# Reading a nanobody interface on a MazF-family toxin

The target is the toxin component of an Enterococcus toxin-antitoxin system, a member of the MazF family. The site is a largely hydrophobic helical surface bordered by loops, and the binder is a nanobody. All structures and binding effects described here are computed, not measured.

Target sequence: MDKPKEFPKQGDIITINFNPSAGREIQKRRPALVVSTDNYNLVTGLVAVCPITSTKKEHFIPLNENHQIKGYVNALQVKTLDYKARHWKKIEKATLSELGQVAQTINMIFSFDTLLGE

Starting nanobody: QVQLVESGGGLVQAGGSLRLSCAVSGRNLSSALLGWFRQAPGKEREFVATIEWKKDDTLYADSVKGRFTISRDTAKNMVFLQMNSLKIEDTALYYCAVLLEFSLLGMMKAGFYDYWGQGTQVTVSS

Predicted starting complex, target first:
Amino acid sequence: MDKPKEFPKQGDIITINFNPSAGREIQKRRPALVVSTDNYNLVTGLVAVCPITSTKKEHFIPLNENHQIKGYVNALQVKTLDYKARHWKKIEKATLSELGQVAQTINMIFSFDTLLGE
Amino acid sequence: QVQLVESGGGLVQAGGSLRLSCAVSGRNLSSALLGWFRQAPGKEREFVATIEWKKDDTLYADSVKGRFTISRDTAKNMVFLQMNSLKIEDTALYYCAVLLEFSLLGMMKAGFYDYWGQGTQVTVSS
Repeated sequence: MDKPKEFPKQGDIITINFNPSAGREIQKRRPALVVSTDNYNLVTGLVAVCPITSTKKEHFIPLNENHQIKGYVNALQVKTLDYKARHWKKIEKATLSELGQVAQTINMIFSFDTLLGE
Repeated sequence: QVQLVESGGGLVQAGGSLRLSCAVSGRNLSSALLGWFRQAPGKEREFVATIEWKKDDTLYADSVKGRFTISRDTAKNMVFLQMNSLKIEDTALYYCAVLLEFSLLGMMKAGFYDYWGQGTQVTVSS
């Protein structure tokens, strides 16, 4: 008997299986930040995520040291995944400060404010 | 239905401090964000700060970070904005607002907030 209502929520830090991957892309089960809306996640069975990595790079968003998951959010690499097929698990929620920085990076990638301002 | 009433605005010299209060009434605030926005003459409403109602987690606009502190008292149904090191460009009508459901892109955007107070004027003079 399936419980259809449990799904990743926007702002959740989850673990999820990134396999299968092409070439030398990231593989294995990895932490990620959910950036797609709750309605999108529920309705489509998909989730857009930013991977969390241990490698510090320019423009990556550092996670607060109080988190269970350690590392940096790579908001430059948004990936859409089928969470029903990928053994996802919620770990915790990101802070508003972390989410604000991620949102700014995503907005800069897509320039939505510029497009809507016309 | 949520109602918001701001108070504590006034005239203050640059470098001074001011504390704004927002009385919050209503229900279904368990997942809400409570925010402060401001509007200078001839400008759009701009984000200042937001706080989770149930959790003491905050977000600030870059222009006020380090100078302003948002806080809330859920027992008294109050949200506060402590404004220190005020600058002339902080002059604006300050609004308290509620976003009932979290939104990653909407938490810093006035158009996503569901309920608004009538505002309190802050004027910073040299």

Residues are numbered sequentially along each chain, not by an antibody scheme.

In the starting model, the binder's Leu33 (CDR1) and Glu52, Asp57 and Leu59 (CDR2) gather around target Leu96. From CDR3, Phe102, Leu104 and Met107 meet target Leu99, while Lys109 pairs with target Asp113. Every mutation is in the binder, and each trial is compared with the parent sequence, the best design up to that point.

## Trial 1: I51Y/T58S/L104F

Q: Is the I51Y/T58S/L104F variant likely to gain or lose affinity for the target?

A: It is predicted to lose affinity. Binder Leu104 lies against target Gln10, Val35, Leu99 and Ala103, and its backbone hydrogen-bonds to Gln10. Phenylalanine also reaches target Val102 and Ile106 but gives up that bond. In CDR2, Tyr51 loses a faint contact with target Leu96, while Ser58 stays peripheral.

Elsewhere, binder Met107 gains a contact, but Glu52, Asp57 and Phe102 each lose one. The larger ring may shift the binder's seating, though the three mutations cannot be separated here.

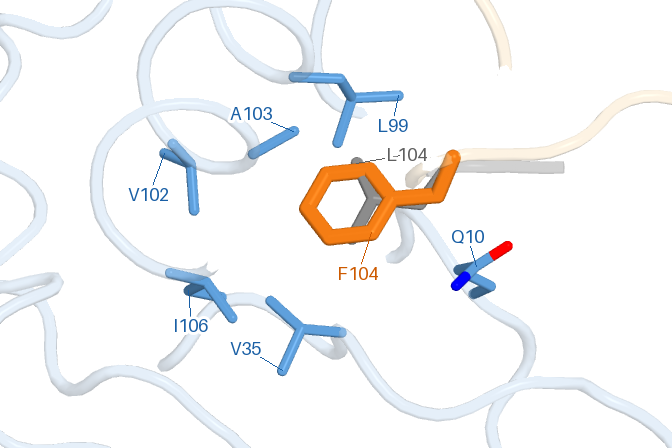
L104F beside target Gln10, Val35, Leu99, Val102, Ala103 and Ile106, with the old side chain gray, the new one orange and target residues blue. The close-ups each come from a single predicted structure, whose polar contacts are dashed; only those that persist from model to model count as bonds in the text.

## Trial 2: L104T

Q: Is the L104T variant predicted to bind the target more strongly?

A: No, it appears to bind far more weakly, and no reliable complex emerges. Threonine is shorter and more polar than leucine, so it probably covers the hydrophobic patch of target Val35, Leu99 and Ala103 poorly.

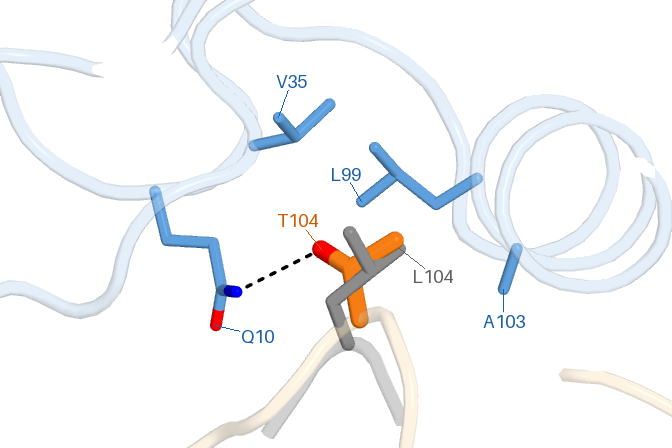
L104T with target Gln10, Val35, Leu99 and Ala103.

## Trial 3: I51F/L105I/K109R

Q: Does I51F/L105I/K109R raise, lower or preserve binding?

A: It lowers predicted binding. Binder Arg109 keeps the salt bridge to target Asp113 and adds one to Glu118. Ile105 trades a light touch on target Ala103 for one on Leu116, and Phe51 drifts from target Leu96. These contacts do not explain the decline, but an extra salt bridge evidently does not guarantee a better design.

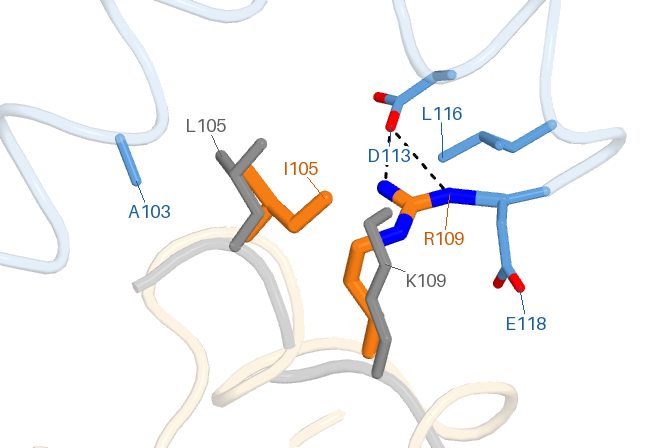
K109R and L105I with target Ala103, Asp113, Leu116 and Glu118.

## Trial 4: T58L/F102I/M107E

Q: Would you expect T58L/F102I/M107E to gain or lose affinity?

A: A large loss is predicted, with no dependable placement of the binder. In the parent, Phe102 spans target Gln10, Leu96 and Leu99, Met107 rests against Leu99, and Thr58 only skims the site. Removing a ring and bringing a charge near a leucine are both plausible costs.

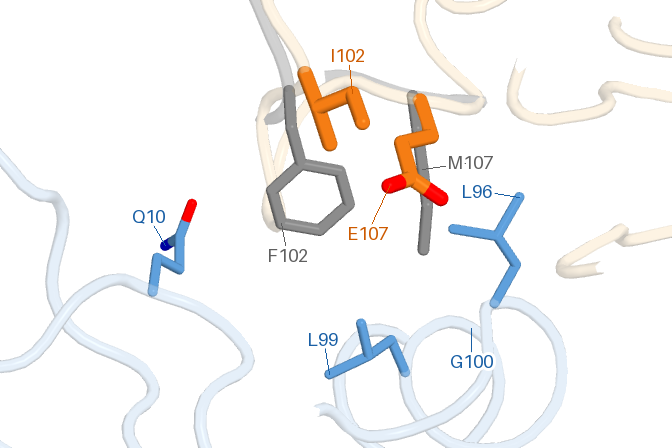
F102I and M107E overlaid on the parent's pose, with target Gln10, Leu96, Leu99 and Gly100.

## Trial 5: T58S

Q: Does the model have T58S binding more strongly?

A: No, predicted binding is comparable. Either side chain merely grazes target Leu96 and Ser97, so the threonine's methyl group seems dispensable. This suggests that the loss in trial 1 comes from its other mutations.

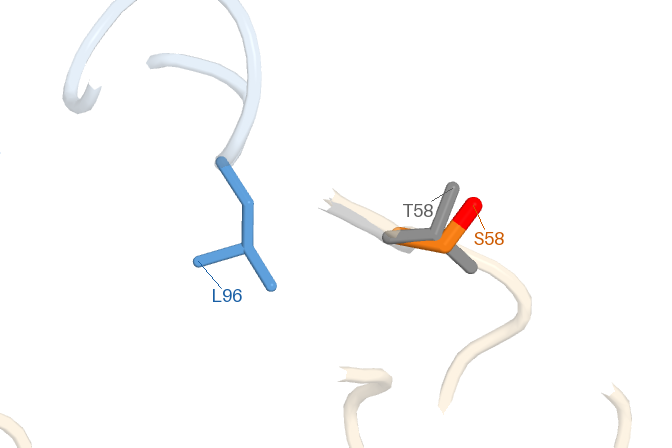
T58S beside target Leu96.

## Trial 6: F102V

Q: Does F102V strengthen, weaken or preserve binding?

A: It sharply weakens predicted binding, leaving the docking uncertain. Valine probably lacks the reach and broad face that let binder Phe102 cover target Gln10, Leu96 and Leu99 at once. Hydrophobicity alone seems insufficient here.

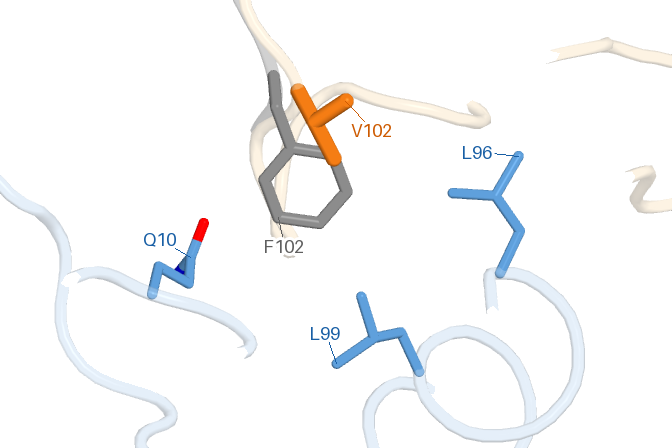
F102V with target Gln10, Leu96 and Leu99.

## Trial 7: E52Y

Q: Is E52Y likely to gain or lose affinity?

A: It is predicted to gain affinity. Binder position 52 contacts target Leu96 both before and after, so the difference probably lies in the chemistry: an aromatic ring suits a leucine better than a charged carboxylate that prefers water. E52Y is carried forward into the parent sequence.

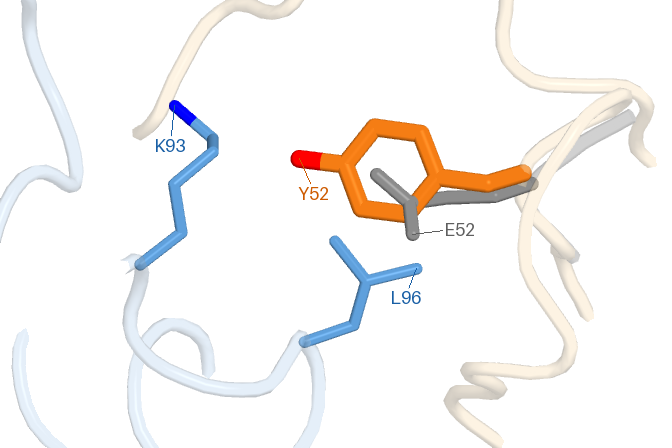
E52Y with target Lys93 and Leu96.

## Trial 8: I51D/D57F/F102I

Q: Is I51D/D57F/F102I predicted to bind more tightly?

A: No, it appears far weaker, and the model cannot settle on a complex. Binder Asp57 touches target Thr95 and Leu96 and hydrogen-bonds to the Leu96 backbone, a bond that a phenylalanine side chain cannot make. The variant also loses the Phe102 ring and puts a charge at position 51, so the cause may be shared.

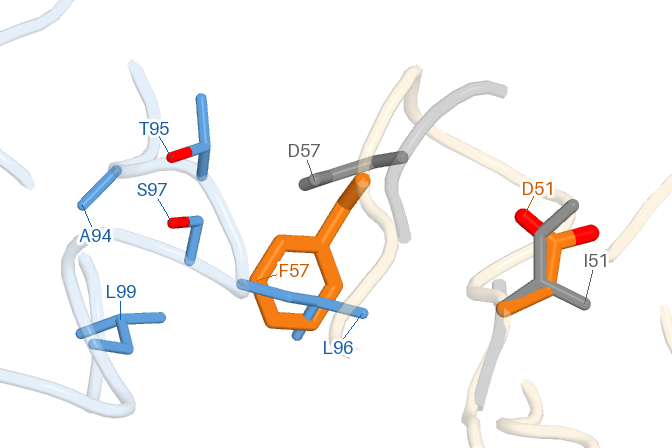
D57F and I51D overlaid on the parent's pose, with target Ala94, Thr95, Leu96, Ser97 and Leu99.

## Trial 9: L104I

Q: Does L104I raise, lower or maintain affinity?

A: It lowers predicted affinity. Binder Ile104 retains the backbone hydrogen bond to target Gln10 and the contacts with Leu99 and Ala103, but no longer reaches Val35. Isoleucine matches leucine in size yet, like threonine, branches closer to the backbone, so shape seems to matter here.

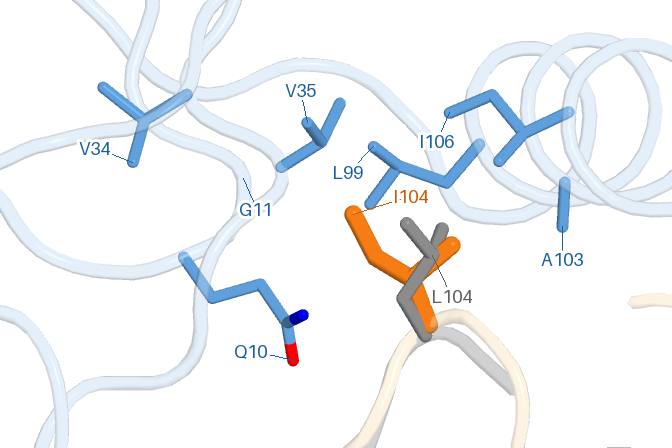
L104I with target Gln10, Gly11, Val34, Val35, Leu99, Ala103 and Ile106.

## Trial 10: T50N/I51W/K109L

Q: Should T50N/I51W/K109L gain or lose affinity?

A: It is expected to lose a great deal, and its position on the target is unresolved. Leucine cannot replace binder Lys109 in the salt bridge with target Asp113. Positions 50 and 51, both at the fringe of target Leu96, also become more polar and much bulkier, respectively. Any of the three could contribute.

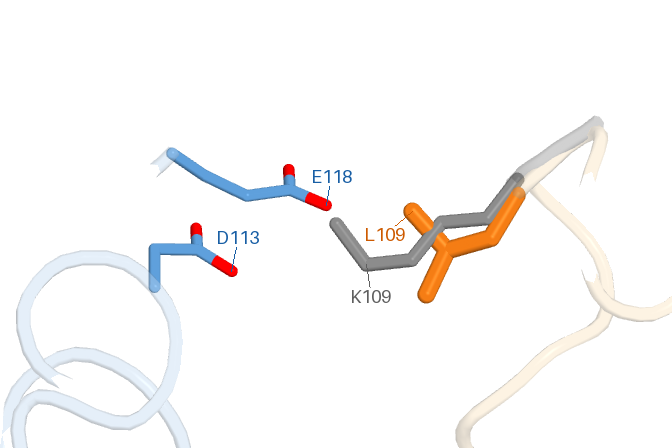
K109L overlaid on the parent's pose, with target Asp113 and Glu118.

## Trial 11: Y52Q/M107A/K109H

Q: Is stronger binding predicted for Y52Q/M107A/K109H?

A: No, it appears much weaker, with no trustworthy binding mode. Glutamine removes the ring beside target Leu96, alanine shortens the side chain facing Leu99, and histidine, usually neutral, is a poor partner for Asp113. Three contacts are put at risk together, and their separate costs are unknown.

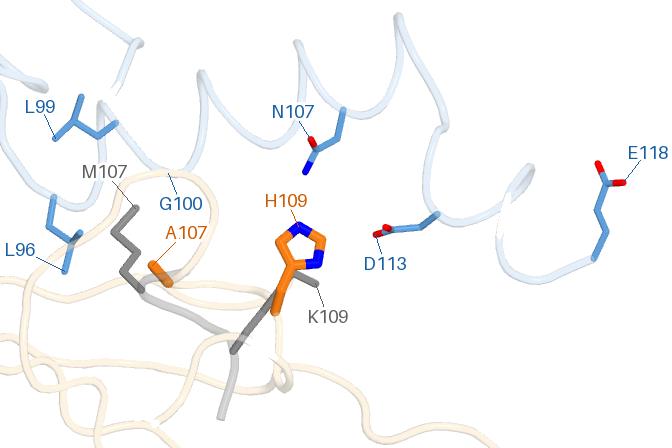
K109H and M107A with target Leu96, Leu99, Gly100, Asn107, Asp113 and Glu118.

## Trial 12: L33I/I51K/D57E

Q: Does L33I/I51K/D57E increase, decrease or preserve binding?

A: It greatly decreases predicted binding. Binder Ile33 no longer holds target Leu96. Glu57 still touches target Thr95 but loses Leu96 and the hydrogen bond to its backbone. Lys51 remains marginal, and binder Met108 picks up target Gln104. Two conservative-looking swaps thus coincide with a looser grip on Leu96, suggesting that branching and length matter around it.

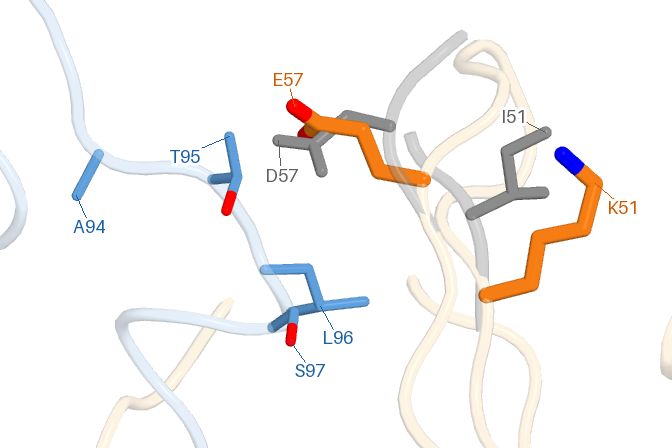
D57E and I51K with target Ala94, Thr95, Leu96 and Ser97.

## Trial 13: T50R/L104I/M107L

Q: Is T50R/L104I/M107L likely to gain or lose affinity?

A: A steep loss is predicted, and no convincing complex forms. L104I alone is a milder setback, so the other mutations probably add to it. Arg50 would bring a long, charged side chain near target Leu96, and Leu107 may fit target Leu99 less well than flexible methionine.

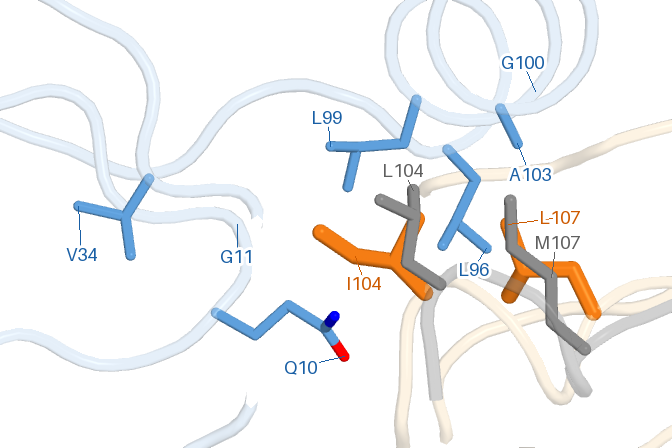
L104I and M107L overlaid on the parent's pose, with target Gln10, Gly11, Val34, Leu96, Leu99, Gly100 and Ala103.

## Trial 14: S31G/T50I/S103N

Q: Is S31G/T50I/S103N predicted to bind more strongly?

A: Yes, it appears to. Where binder Thr50 only brushes target Leu96, Ile50 sits firmly against it. Asn103 lightly touches target Thr37 as well as Gln10, and position 31 has no lasting contact either way. Extra hydrophobic cover for Leu96 is a plausible explanation, although T50I is not tested alone. All three mutations join the parent sequence.

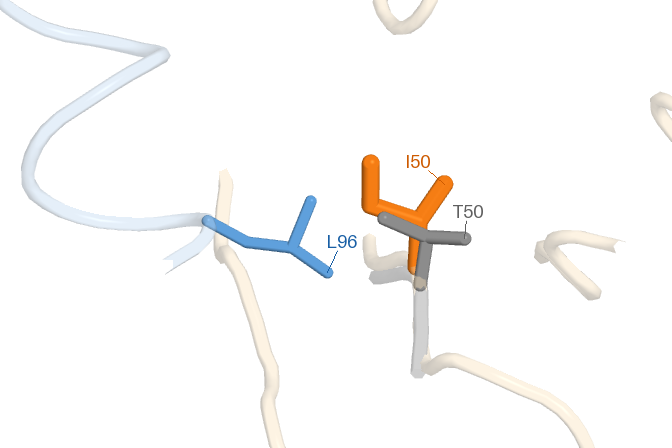
T50I beside target Leu96.

## Trial 15: L33D

Q: Does L33D raise, lower or preserve binding?

A: It lowers predicted binding by a wide margin. Binder Asp33 scarcely reaches target Leu96, and Ile50 and Tyr52 lose their hold on it too. A short, charged side chain seems to unsettle the whole hydrophobic cluster.

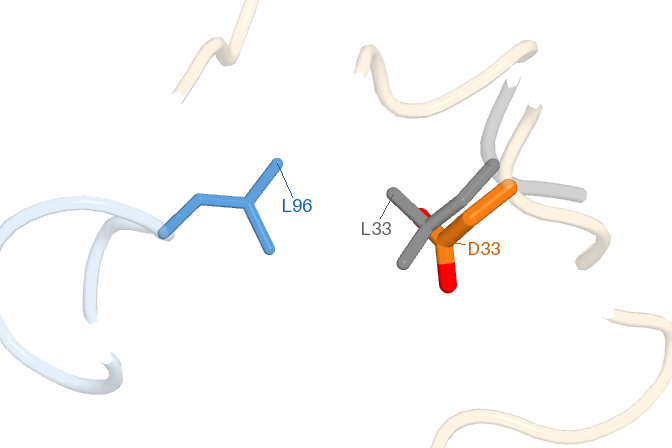
L33D beside target Leu96.

## Trial 16: L59I/F102S/K109Y

Q: Would L59I/F102S/K109Y be expected to gain or lose affinity?

A: It is predicted to lose heavily, with no well-defined docking. Ile59 reshapes a contact with target Leu96, Ser102 removes the ring spanning Leu96 and Leu99, and Tyr109 has no positive charge for Asp113. Given F102V, losing the ring might suffice, but this trial does not isolate it.

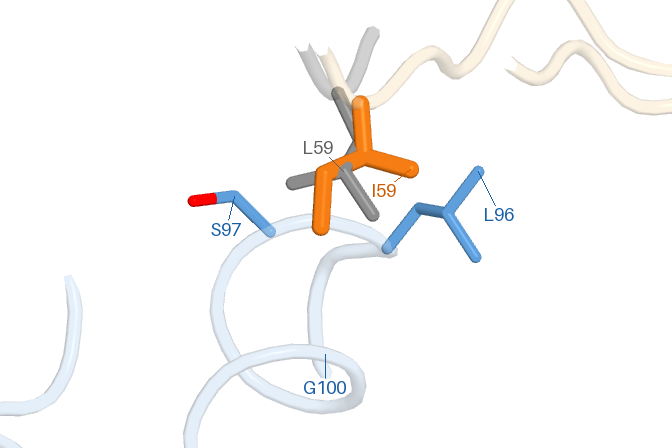
L59I with target Leu96, Ser97 and Gly100.

## The resulting design

The best design is that of trial 14, carrying S31G/T50I/E52Y/S103N. It is predicted to bind far better than the starting nanobody, with moderate confidence in the modelled interface.

Final nanobody: QVQLVESGGGLVQAGGSLRLSCAVSGRNLSGALLGWFRQAPGKEREFVAIIYWKKDDTLYADSVKGRFTISRDTAKNMVFLQMNSLKIEDTALYYCAVLLEFNLLGMMKAGFYDYWGQGTQVTVSS

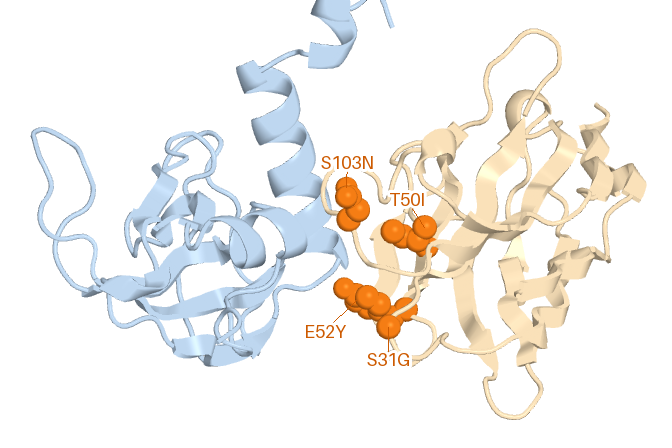
The whole final complex, with the target pale blue, the binder pale orange and side chains that differ from the start as orange spheres.

## What this target wants from a binder

The predictions favor surrounding target Leu96 with hydrophobic and aromatic side chains: binder Leu33, Ile50, Tyr52 and Leu59. Beside them, Asp57 supplies a hydrogen bond to the target backbone.

In CDR3, they favor the ring of Phe102 across target Leu96 and Leu99, and leucine at 104, reaching target Val35 while its backbone bonds to Gln10. Leu105 against target Ala103, Met107 against Leu99 and Lys109 paired with Asp113 complete the interface, though these three, like Asp57 and Leu59, are only ever mutated in combinations.

The predictions argue against an acidic side chain at binder position 33 or 52, a smaller one at 102, and threonine or isoleucine at 104. Every variant that replaces Ile51 also fares worse, though always with other mutations present. Position 58 accepts serine as readily as threonine.